Scientist: The target is ribosome-binding factor A from the endosymbiont GvMRE of Glomus versiforme: MLVKTNFHHARLESLYTREIALIFQKLIQQKELPLFSISYCSLSTKAENLKVYLVFTNEKDQKYLNFISKNYLPVVKKHLAKSKKFARLPKIILLLDQELKKISDLEKIIQKIQ

The starting nanobody, numbered sequentially along its chain, is: QVQLVESGGGLVQPGGSLRLSCAASGFTIINYNMYWVRQAPGKGPEWLSHMYGVMGNTKYTDSVKGRFTISRDNAKNTLYLQMNSLKPDDTAVYYCVAIRRGSGIEYYWGQGTQVTVSS

In silico complex, binder last:
Amino acid sequence: MLVKTNFHHARLESLYTREIALIFQKLIQQKELPLFSISYCSLSTKAENLKVYLVFTNEKDQKYLNFISKNYLPVVKKHLAKSKKFARLPKIILLLDQELKKISDLEKIIQKIQ
Amino acid sequence: QVQLVESGGGLVQPGGSLRLSCAASGFTIINYNMYWVRQAPGKGPEWLSHMYGVMGNTKYTDSVKGRFTISRDNAKNTLYLQMNSLKPDDTAVYYCVAIRRGSGIEYYWGQGTQVTVSS
Repeated sequence: MLVKTNFHHARLESLYTREIALIFQKLIQQKELPLFSISYCSLSTKAENLKVYLVFTNEKDQKYLNFISKNYLPVVKKHLAKSKKFARLPKIILLLDQELKKISDLEKIIQKIQ
Repeated sequence: QVQLVESGGGLVQPGGSLRLSCAASGFTIINYNMYWVRQAPGKGPEWLSHMYGVMGNTKYTDSVKGRFTISRDNAKNTLYLQMNSLKPDDTAVYYCVAIRRGSGIEYYWGQGTQVTVSS
């Protein structure tokens, strides 16, 4: 159910990111999921797909990603629908984030000072 | 009017401590991945620590792990870096950086604060 008229793509993307983070944080606090972080989300231009990039502290990253995708994506979708903040939910895709890319981006930003 | 303002730098003796602050205005830091970065004279930038957005998990580079602690106060919209057991090699300009990635990249950074560790 859509409740805002002037909502921008970037604001919708941030809203998804925050809501999914809160859901995962609760599941981690309840010990249903291991410790991990959301690095960022990317909403497609037509808002049909939401890519959620995860960072794990454990070497079994792909196994945990597959487990969460199979067993907890339905839970995430249910909580998002229940919140009534979104008119239509995108397809949600969990992915592993590449930490080396993040470091490279920071180096470029800092180098602009020079 | 987006702004990041670092403070708390200065001159300190080896083994001393400093606490850096980064006050943010014009945006909410919980929605960004927040970073501490330093640049020493004649060296490239070095990522030190960061805190993931809403979830608040932290990571550190090996050279500061155990000595530095990143934290935030969401009510004050402020990021902190507690630096203990400072060494001359920690001398640098320290920057606070806020990054939100998605369909594009949005970032903000401050002017930096000088930390000098010298006897």

All structures and binding outcomes here are computed, and none has been tested experimentally.

Is Y35W, in the binder's CDR1, predicted to loosen the hold on the target?

Colleague: Yes, the predicted hold is reduced. Tyr35 rests against target Leu106. Tryptophan keeps that contact and reaches target Lys102, but binder Val54 loses target Arg18. The larger ring may shift how the binder sits, so we keep the starting design as the parent.

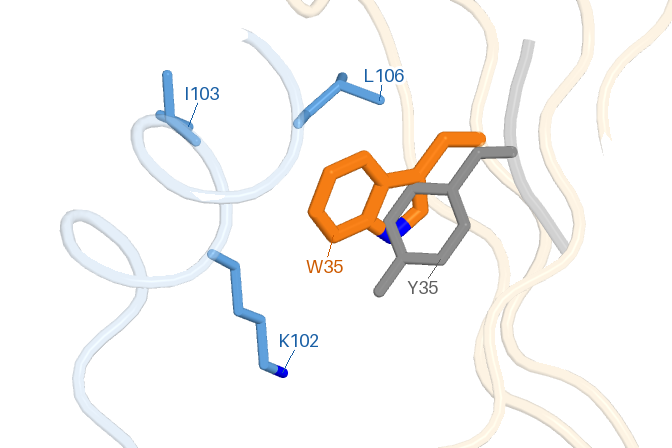
Y35W beside target Lys102, Ile103 and Leu106, with the old side chain gray, the new one orange and target residues blue. Here and below, any dashes link polar atoms that lie close in one sampled model; the text goes by what most predictions agree on, which may be fewer bonds.

Scientist: Is S103V, in CDR3, predicted to strengthen or weaken binding?

Colleague: To weaken it greatly. The backbone of Ser103 hydrogen-bonds to target Glu13, and with valine no reliable complex emerges. A branched, nonpolar side chain may suit this polar spot poorly.

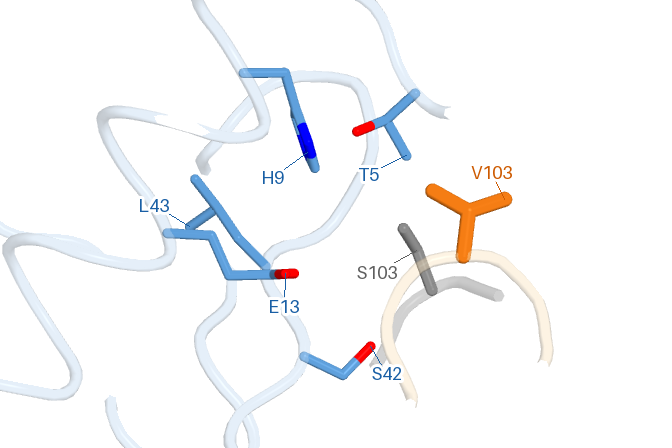
S103V near target His9, Glu13, Ser42 and Leu43.

Scientist: Is the G102L variant, also in CDR3, expected to bind more strongly or weakly than the parent?

Colleague: Far more weakly, by prediction. Gly102 only grazes target Glu13, Tyr40, Cys41 and Ser42, and the leucine variant finds no convincing placement. The loop may need glycine's small size or backbone freedom.

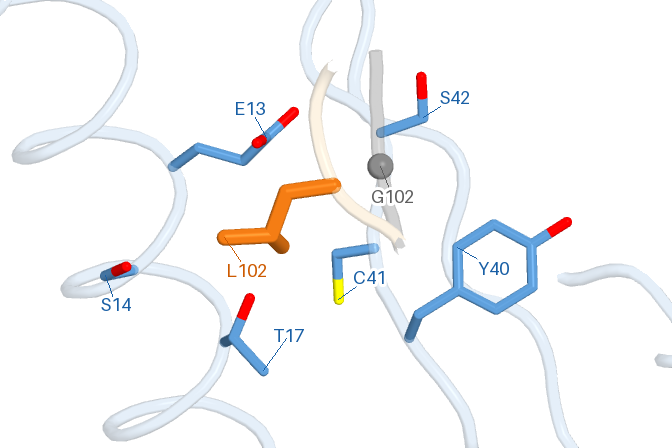
G102L near target Glu13, Tyr40, Cys41 and Ser42.

Scientist: Does R100L, in the same loop, reduce the modelled grip?

Colleague: Yes, severely. Arg100 forms a salt bridge with target Glu13. Leucine has no charge to offer that carboxylate, which may be why its binding arrangement is left uncertain.

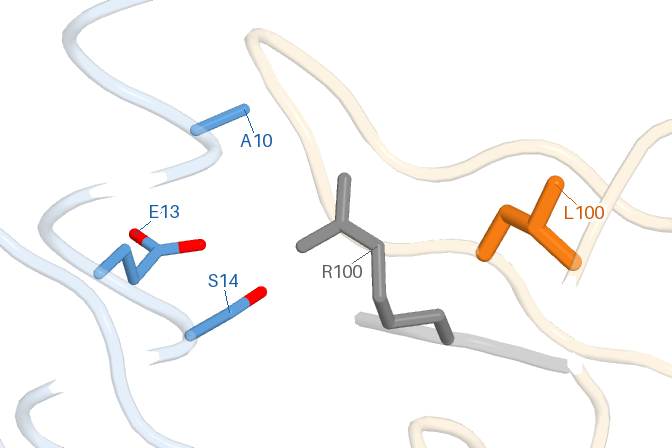
R100L near target Ala10, Glu13 and Ser14.

Scientist: What does S103D do to predicted binding?

Colleague: It weakens it sharply. Serine's backbone bond to target Glu13 gives way to a complex that cannot be modelled with confidence. Aspartate would put a negative charge near that glutamate, though repulsion cannot also explain the valine result.

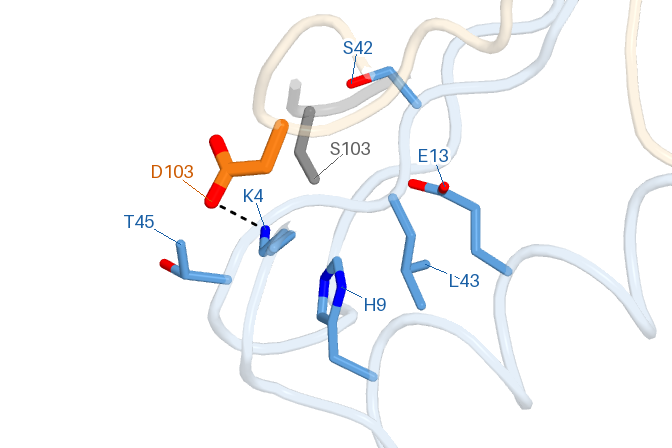
S103D near target Lys4, His9, Glu13 and Ser42.

Scientist: How does N57Y, in CDR2, compare with the parent?

Colleague: It is predicted to be about on par. Asn57 hydrogen-bonds to target Ser37 and lies against it. Tyrosine spreads over target Leu35, Ser37, Val55 and Thr57, and bonds to the Thr57 backbone instead. The wider contact may merely offset the lost bond, and the parent stays.

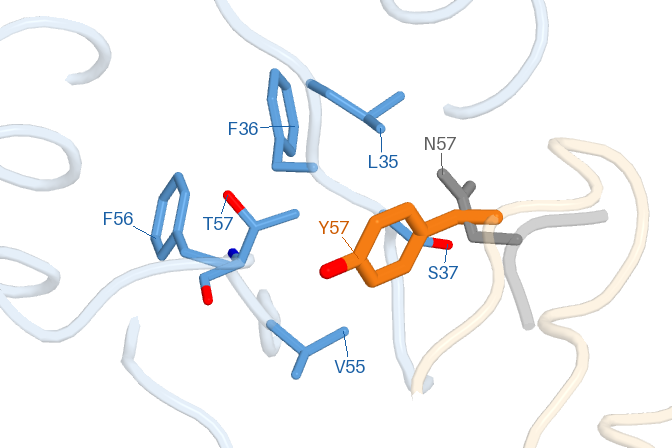
N57Y among target Leu35, Ser37, Val55 and Thr57.

Scientist: Is S103G expected to lessen the hold?

Colleague: Yes, the computed hold is much poorer, with no dependable pose. Glycine could in principle retain serine's backbone bond to target Glu13, and it adds neither bulk nor charge. That suggests serine itself contributes, perhaps through its hydroxyl or by shaping the loop.

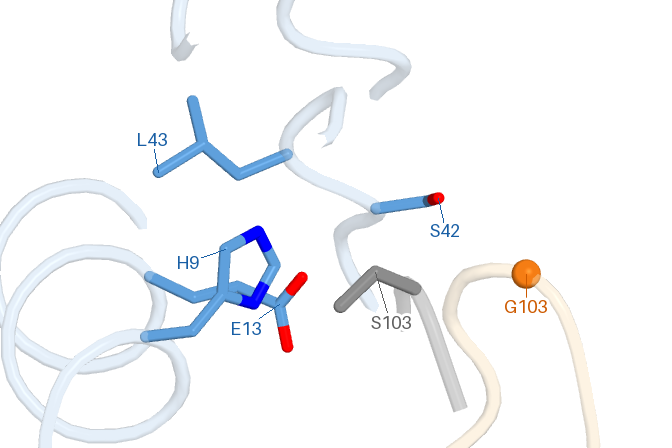
S103G near target His9, Glu13, Ser42 and Leu43.

Scientist: Is R101W, in CDR3, predicted to strengthen or weaken binding?

Colleague: To strengthen it. Arg101 lies against target Tyr40 and Lys102 and forms salt bridges with Asp97 and Asp105. Tryptophan gives up those bridges but packs against Tyr40, Lys102, Asp105 and Leu106. Binder Ser103 also gains hydrogen bonds to target His9 and Glu13, and binder Ile105 meets target Asp105. A broad ring seems worth more here than charge pairing, and this variant becomes the parent.

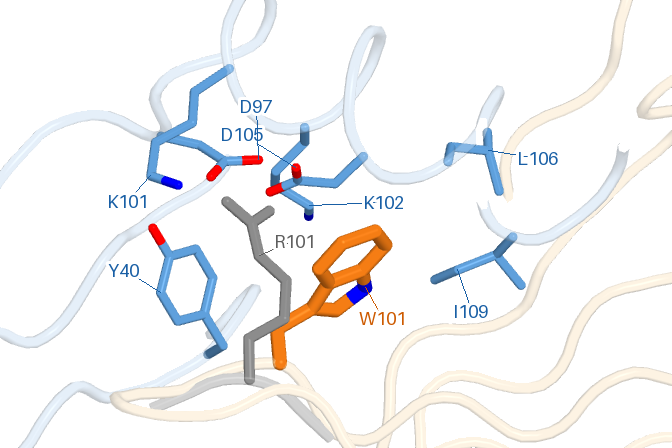
R101W among target Tyr40, Asp97, Lys102, Asp105 and Leu106.

Scientist: Is Y35F modelled as a stronger or weaker binder than this new parent?

Colleague: Much weaker, by prediction. Tyr35 sits on target Leu106, and removing only its hydroxyl leaves no trustworthy pose. The contacts don't explain this, though both replacements at this position point toward keeping tyrosine.

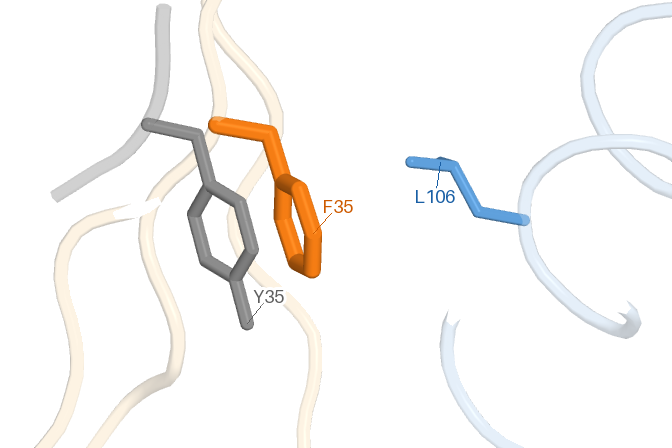
Y35F beside target Leu106.

Scientist: Does G102Q diminish the predicted hold?

Colleague: Yes, greatly. Glycine brushes past target Glu13 and Tyr40 through Ser42, whereas the glutamine variant has no settled placement. A polar side chain does no good where leucine also suffers, so space or backbone shape is the likelier constraint.

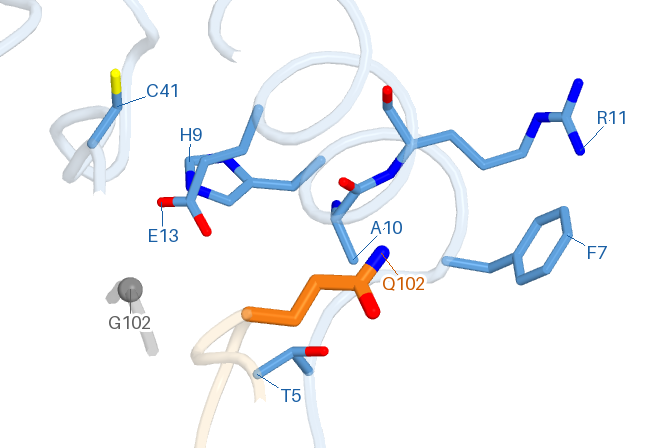
G102Q laid onto the parent's pose, near target His9, Ala10, Glu13 and Cys41.

Scientist: Which way does S103E move predicted binding?

Colleague: Far toward weaker. In this parent, Ser103 hydrogen-bonds to target His9 and Glu13 on top of its backbone bond to Glu13. Glutamate yields no credible complex. None of the replacements here has serine's short hydroxyl side chain, which may be the common problem.

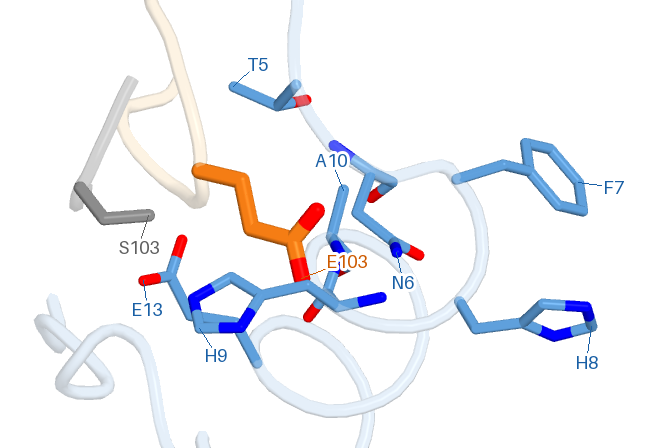
S103E laid onto the parent's pose, near target His9, Ala10 and Glu13.

Scientist: Where does I99L, at the base of CDR3, stand against the parent?

Colleague: It is predicted to be far weaker. Ile99 packs against target Ile109 in this parent, and with leucine the pose becomes doubtful. Both are equally large and nonpolar, so branching near the backbone may matter, but the contacts don't settle it.

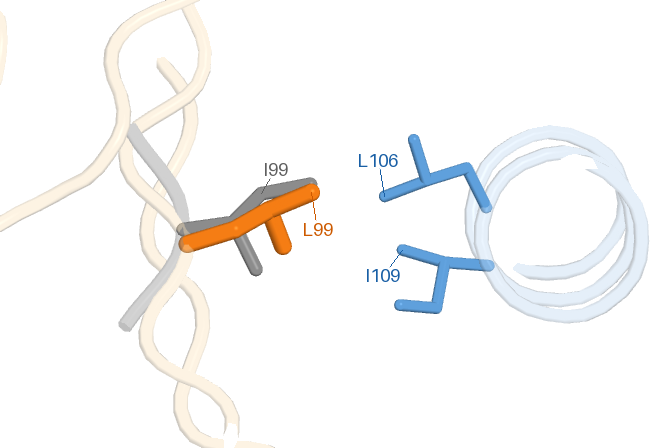
I99L beside target Leu106 and Ile109.

Scientist: Does N57L reduce how well the binder is expected to hold on?

Colleague: No, the predicted hold becomes firmer. Asn57 now only leans on target Ser37. Leucine contacts target Leu35, Phe36, Ser37, Val55, Phe56 and Thr57, and its backbone hydrogen-bonds to Ser37. In the binder's framework, Trp47 gains target Ile103 and Glu107, while Val37 and Gln39 lose target Ile110 and Gln114. Binder Tyr35 also leaves target Leu106.

Leucine may fit this largely nonpolar patch more neatly than tyrosine, although those variants have different parents. We carry N57L forward alongside R101W.

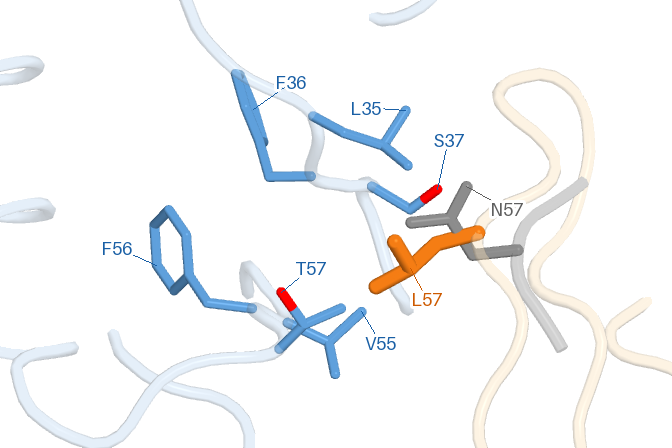
N57L among target Leu35, Phe36, Ser37, Val55, Phe56 and Thr57.

Scientist: Is G102F predicted to strengthen or weaken binding?

Colleague: To weaken it substantially. Glycine skims target Glu13, Tyr40 and Cys41, while phenylalanine presses against Ala10 and Glu13. Those contacts bring no net benefit, which again suggests the loop has little tolerance for a side chain here.

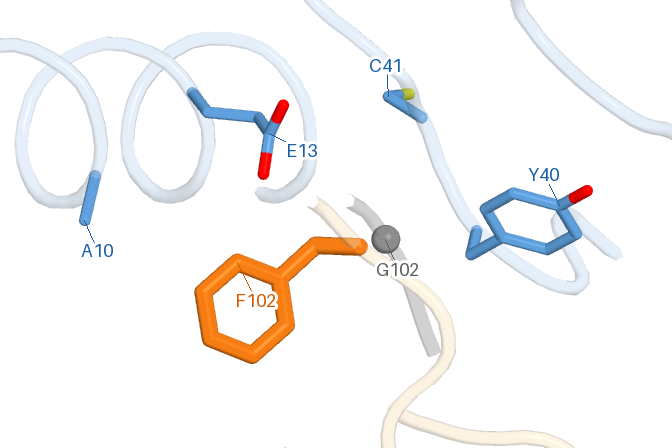
G102F near target Ala10, Glu13, Tyr40 and Cys41.

Scientist: Is N33Y, in CDR1, expected to be stronger or weaker than the parent?

Colleague: The prediction is much weaker. Asn33 hydrogen-bonds to both the backbone and side chain of Ser39, on a target strand. With tyrosine, no clear binding mode appears. The ring is probably too large to reproduce the small amide's close pairing.

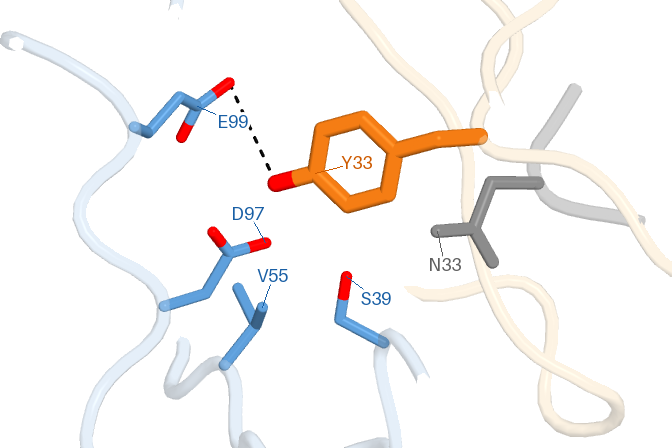
N33Y near target Ser39, Val55, Asp97 and Glu99.

Scientist: Does W101G loosen the modelled grip?

Colleague: Yes, by a wide margin. Trp101 nestles among target Tyr40, Lys102, Ile103 and Leu106, while glycine hardly reaches Tyr40 and Cys41. Binder Lys59 also loses its packing against target Glu99. Taken with the arginine comparison, this suggests the site needs filling and favors a large ring.

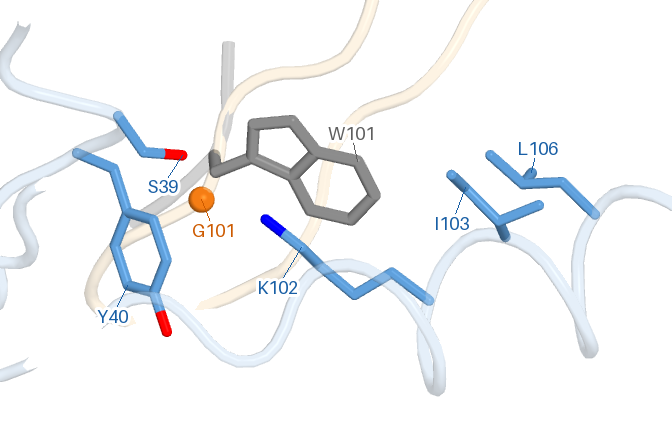
W101G among target Tyr40, Lys102, Ile103 and Leu106.

Scientist: What is the predicted effect of Y52S, in CDR2?

Colleague: Binding is predicted to weaken greatly. Tyr52 covers target Ser37, Ser39 and Val55 and hydrogen-bonds to Glu99. Serine offers only a bond to Ser37. Binder Val54 gains target Arg18, but binder Leu57 loses target Val55 and its backbone bond to Ser37, and binder Trp47 no longer packs against target Glu107. A hydroxyl alone apparently cannot replace the ring's coverage and reach.

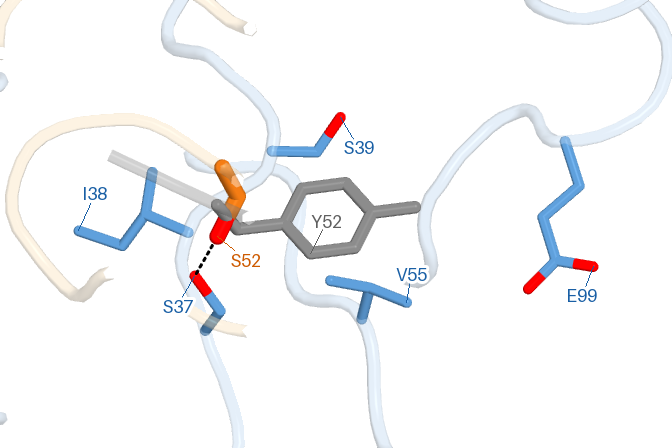
Y52S near target Ser37, Ser39, Val55 and Glu99.

Scientist: Is H50W, also in CDR2, a stronger or weaker binder in the predictions?

Colleague: It is predicted to be stronger than the parent. His50 makes only glancing contact with target Glu99, whereas tryptophan packs against target Ile103. Reaching that nonpolar side chain seems to outweigh the packing lost between binder Leu57 and target Thr57, and between binder Lys59 and target Glu99. This replacement is kept.

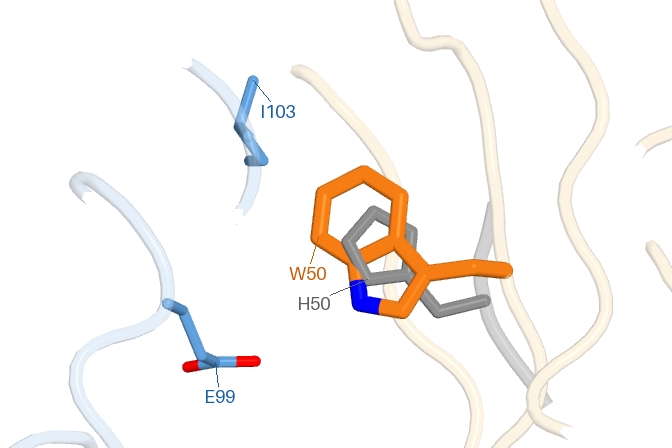
H50W beside target Glu99 and Ile103.

Scientist: Which design comes out best overall?

Colleague: H50W+N57L+R101W, which is predicted to bind far better than the starting design and has a confidently modelled interface. Its sequence is: QVQLVESGGGLVQPGGSLRLSCAASGFTIINYNMYWVRQAPGKGPEWLSWMYGVMGLTKYTDSVKGRFTISRDNAKNTLYLQMNSLKPDDTAVYYCVAIRWGSGIEYYWGQGTQVTVSS

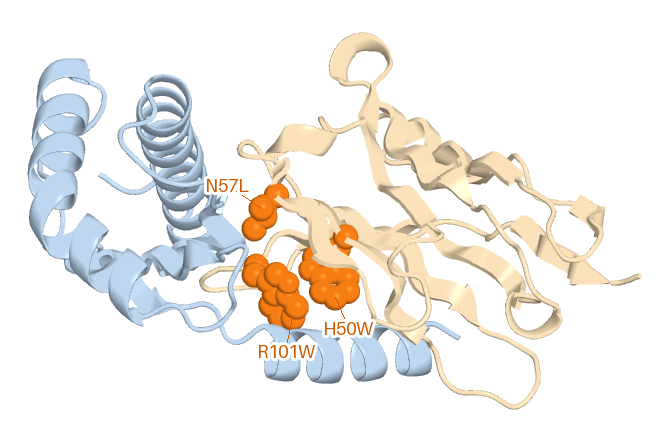
The whole final complex, with the target pale blue, the binder pale orange and the H50W, N57L and R101W side chains as orange spheres.

Scientist: What does this target want from a binder?

Colleague: The predictions favor well-fitted nonpolar side chains along the target's C-terminal helix and its strands. Binder Trp101 packs against target Tyr40, Lys102 and Leu106, binder Trp50 reaches target Ile103, and binder Leu57 covers target Leu35, Val55 and Phe56. Binder Tyr52 supplies both a ring over the strands and a bond to target Glu99. Binder Trp47, Met55 and Tyr107 add further packing, though no variant tests them.

The predictions also favor keeping the polar anchors: binder Asn33 at target Ser39, binder Ser103 at target Glu13, and binder Arg100, which starts paired with target Glu13 and ends up bonded to Ser14.

They argue against adding a side chain at binder Gly102, enlarging Asn33, stripping the rings at positions 52 and 101, or assuming that similar residues can stand in for Tyr35 and Ile99. Extra contacts alone are no guide, since the modelled gains come only where the larger or less polar side chain appears to fit its site.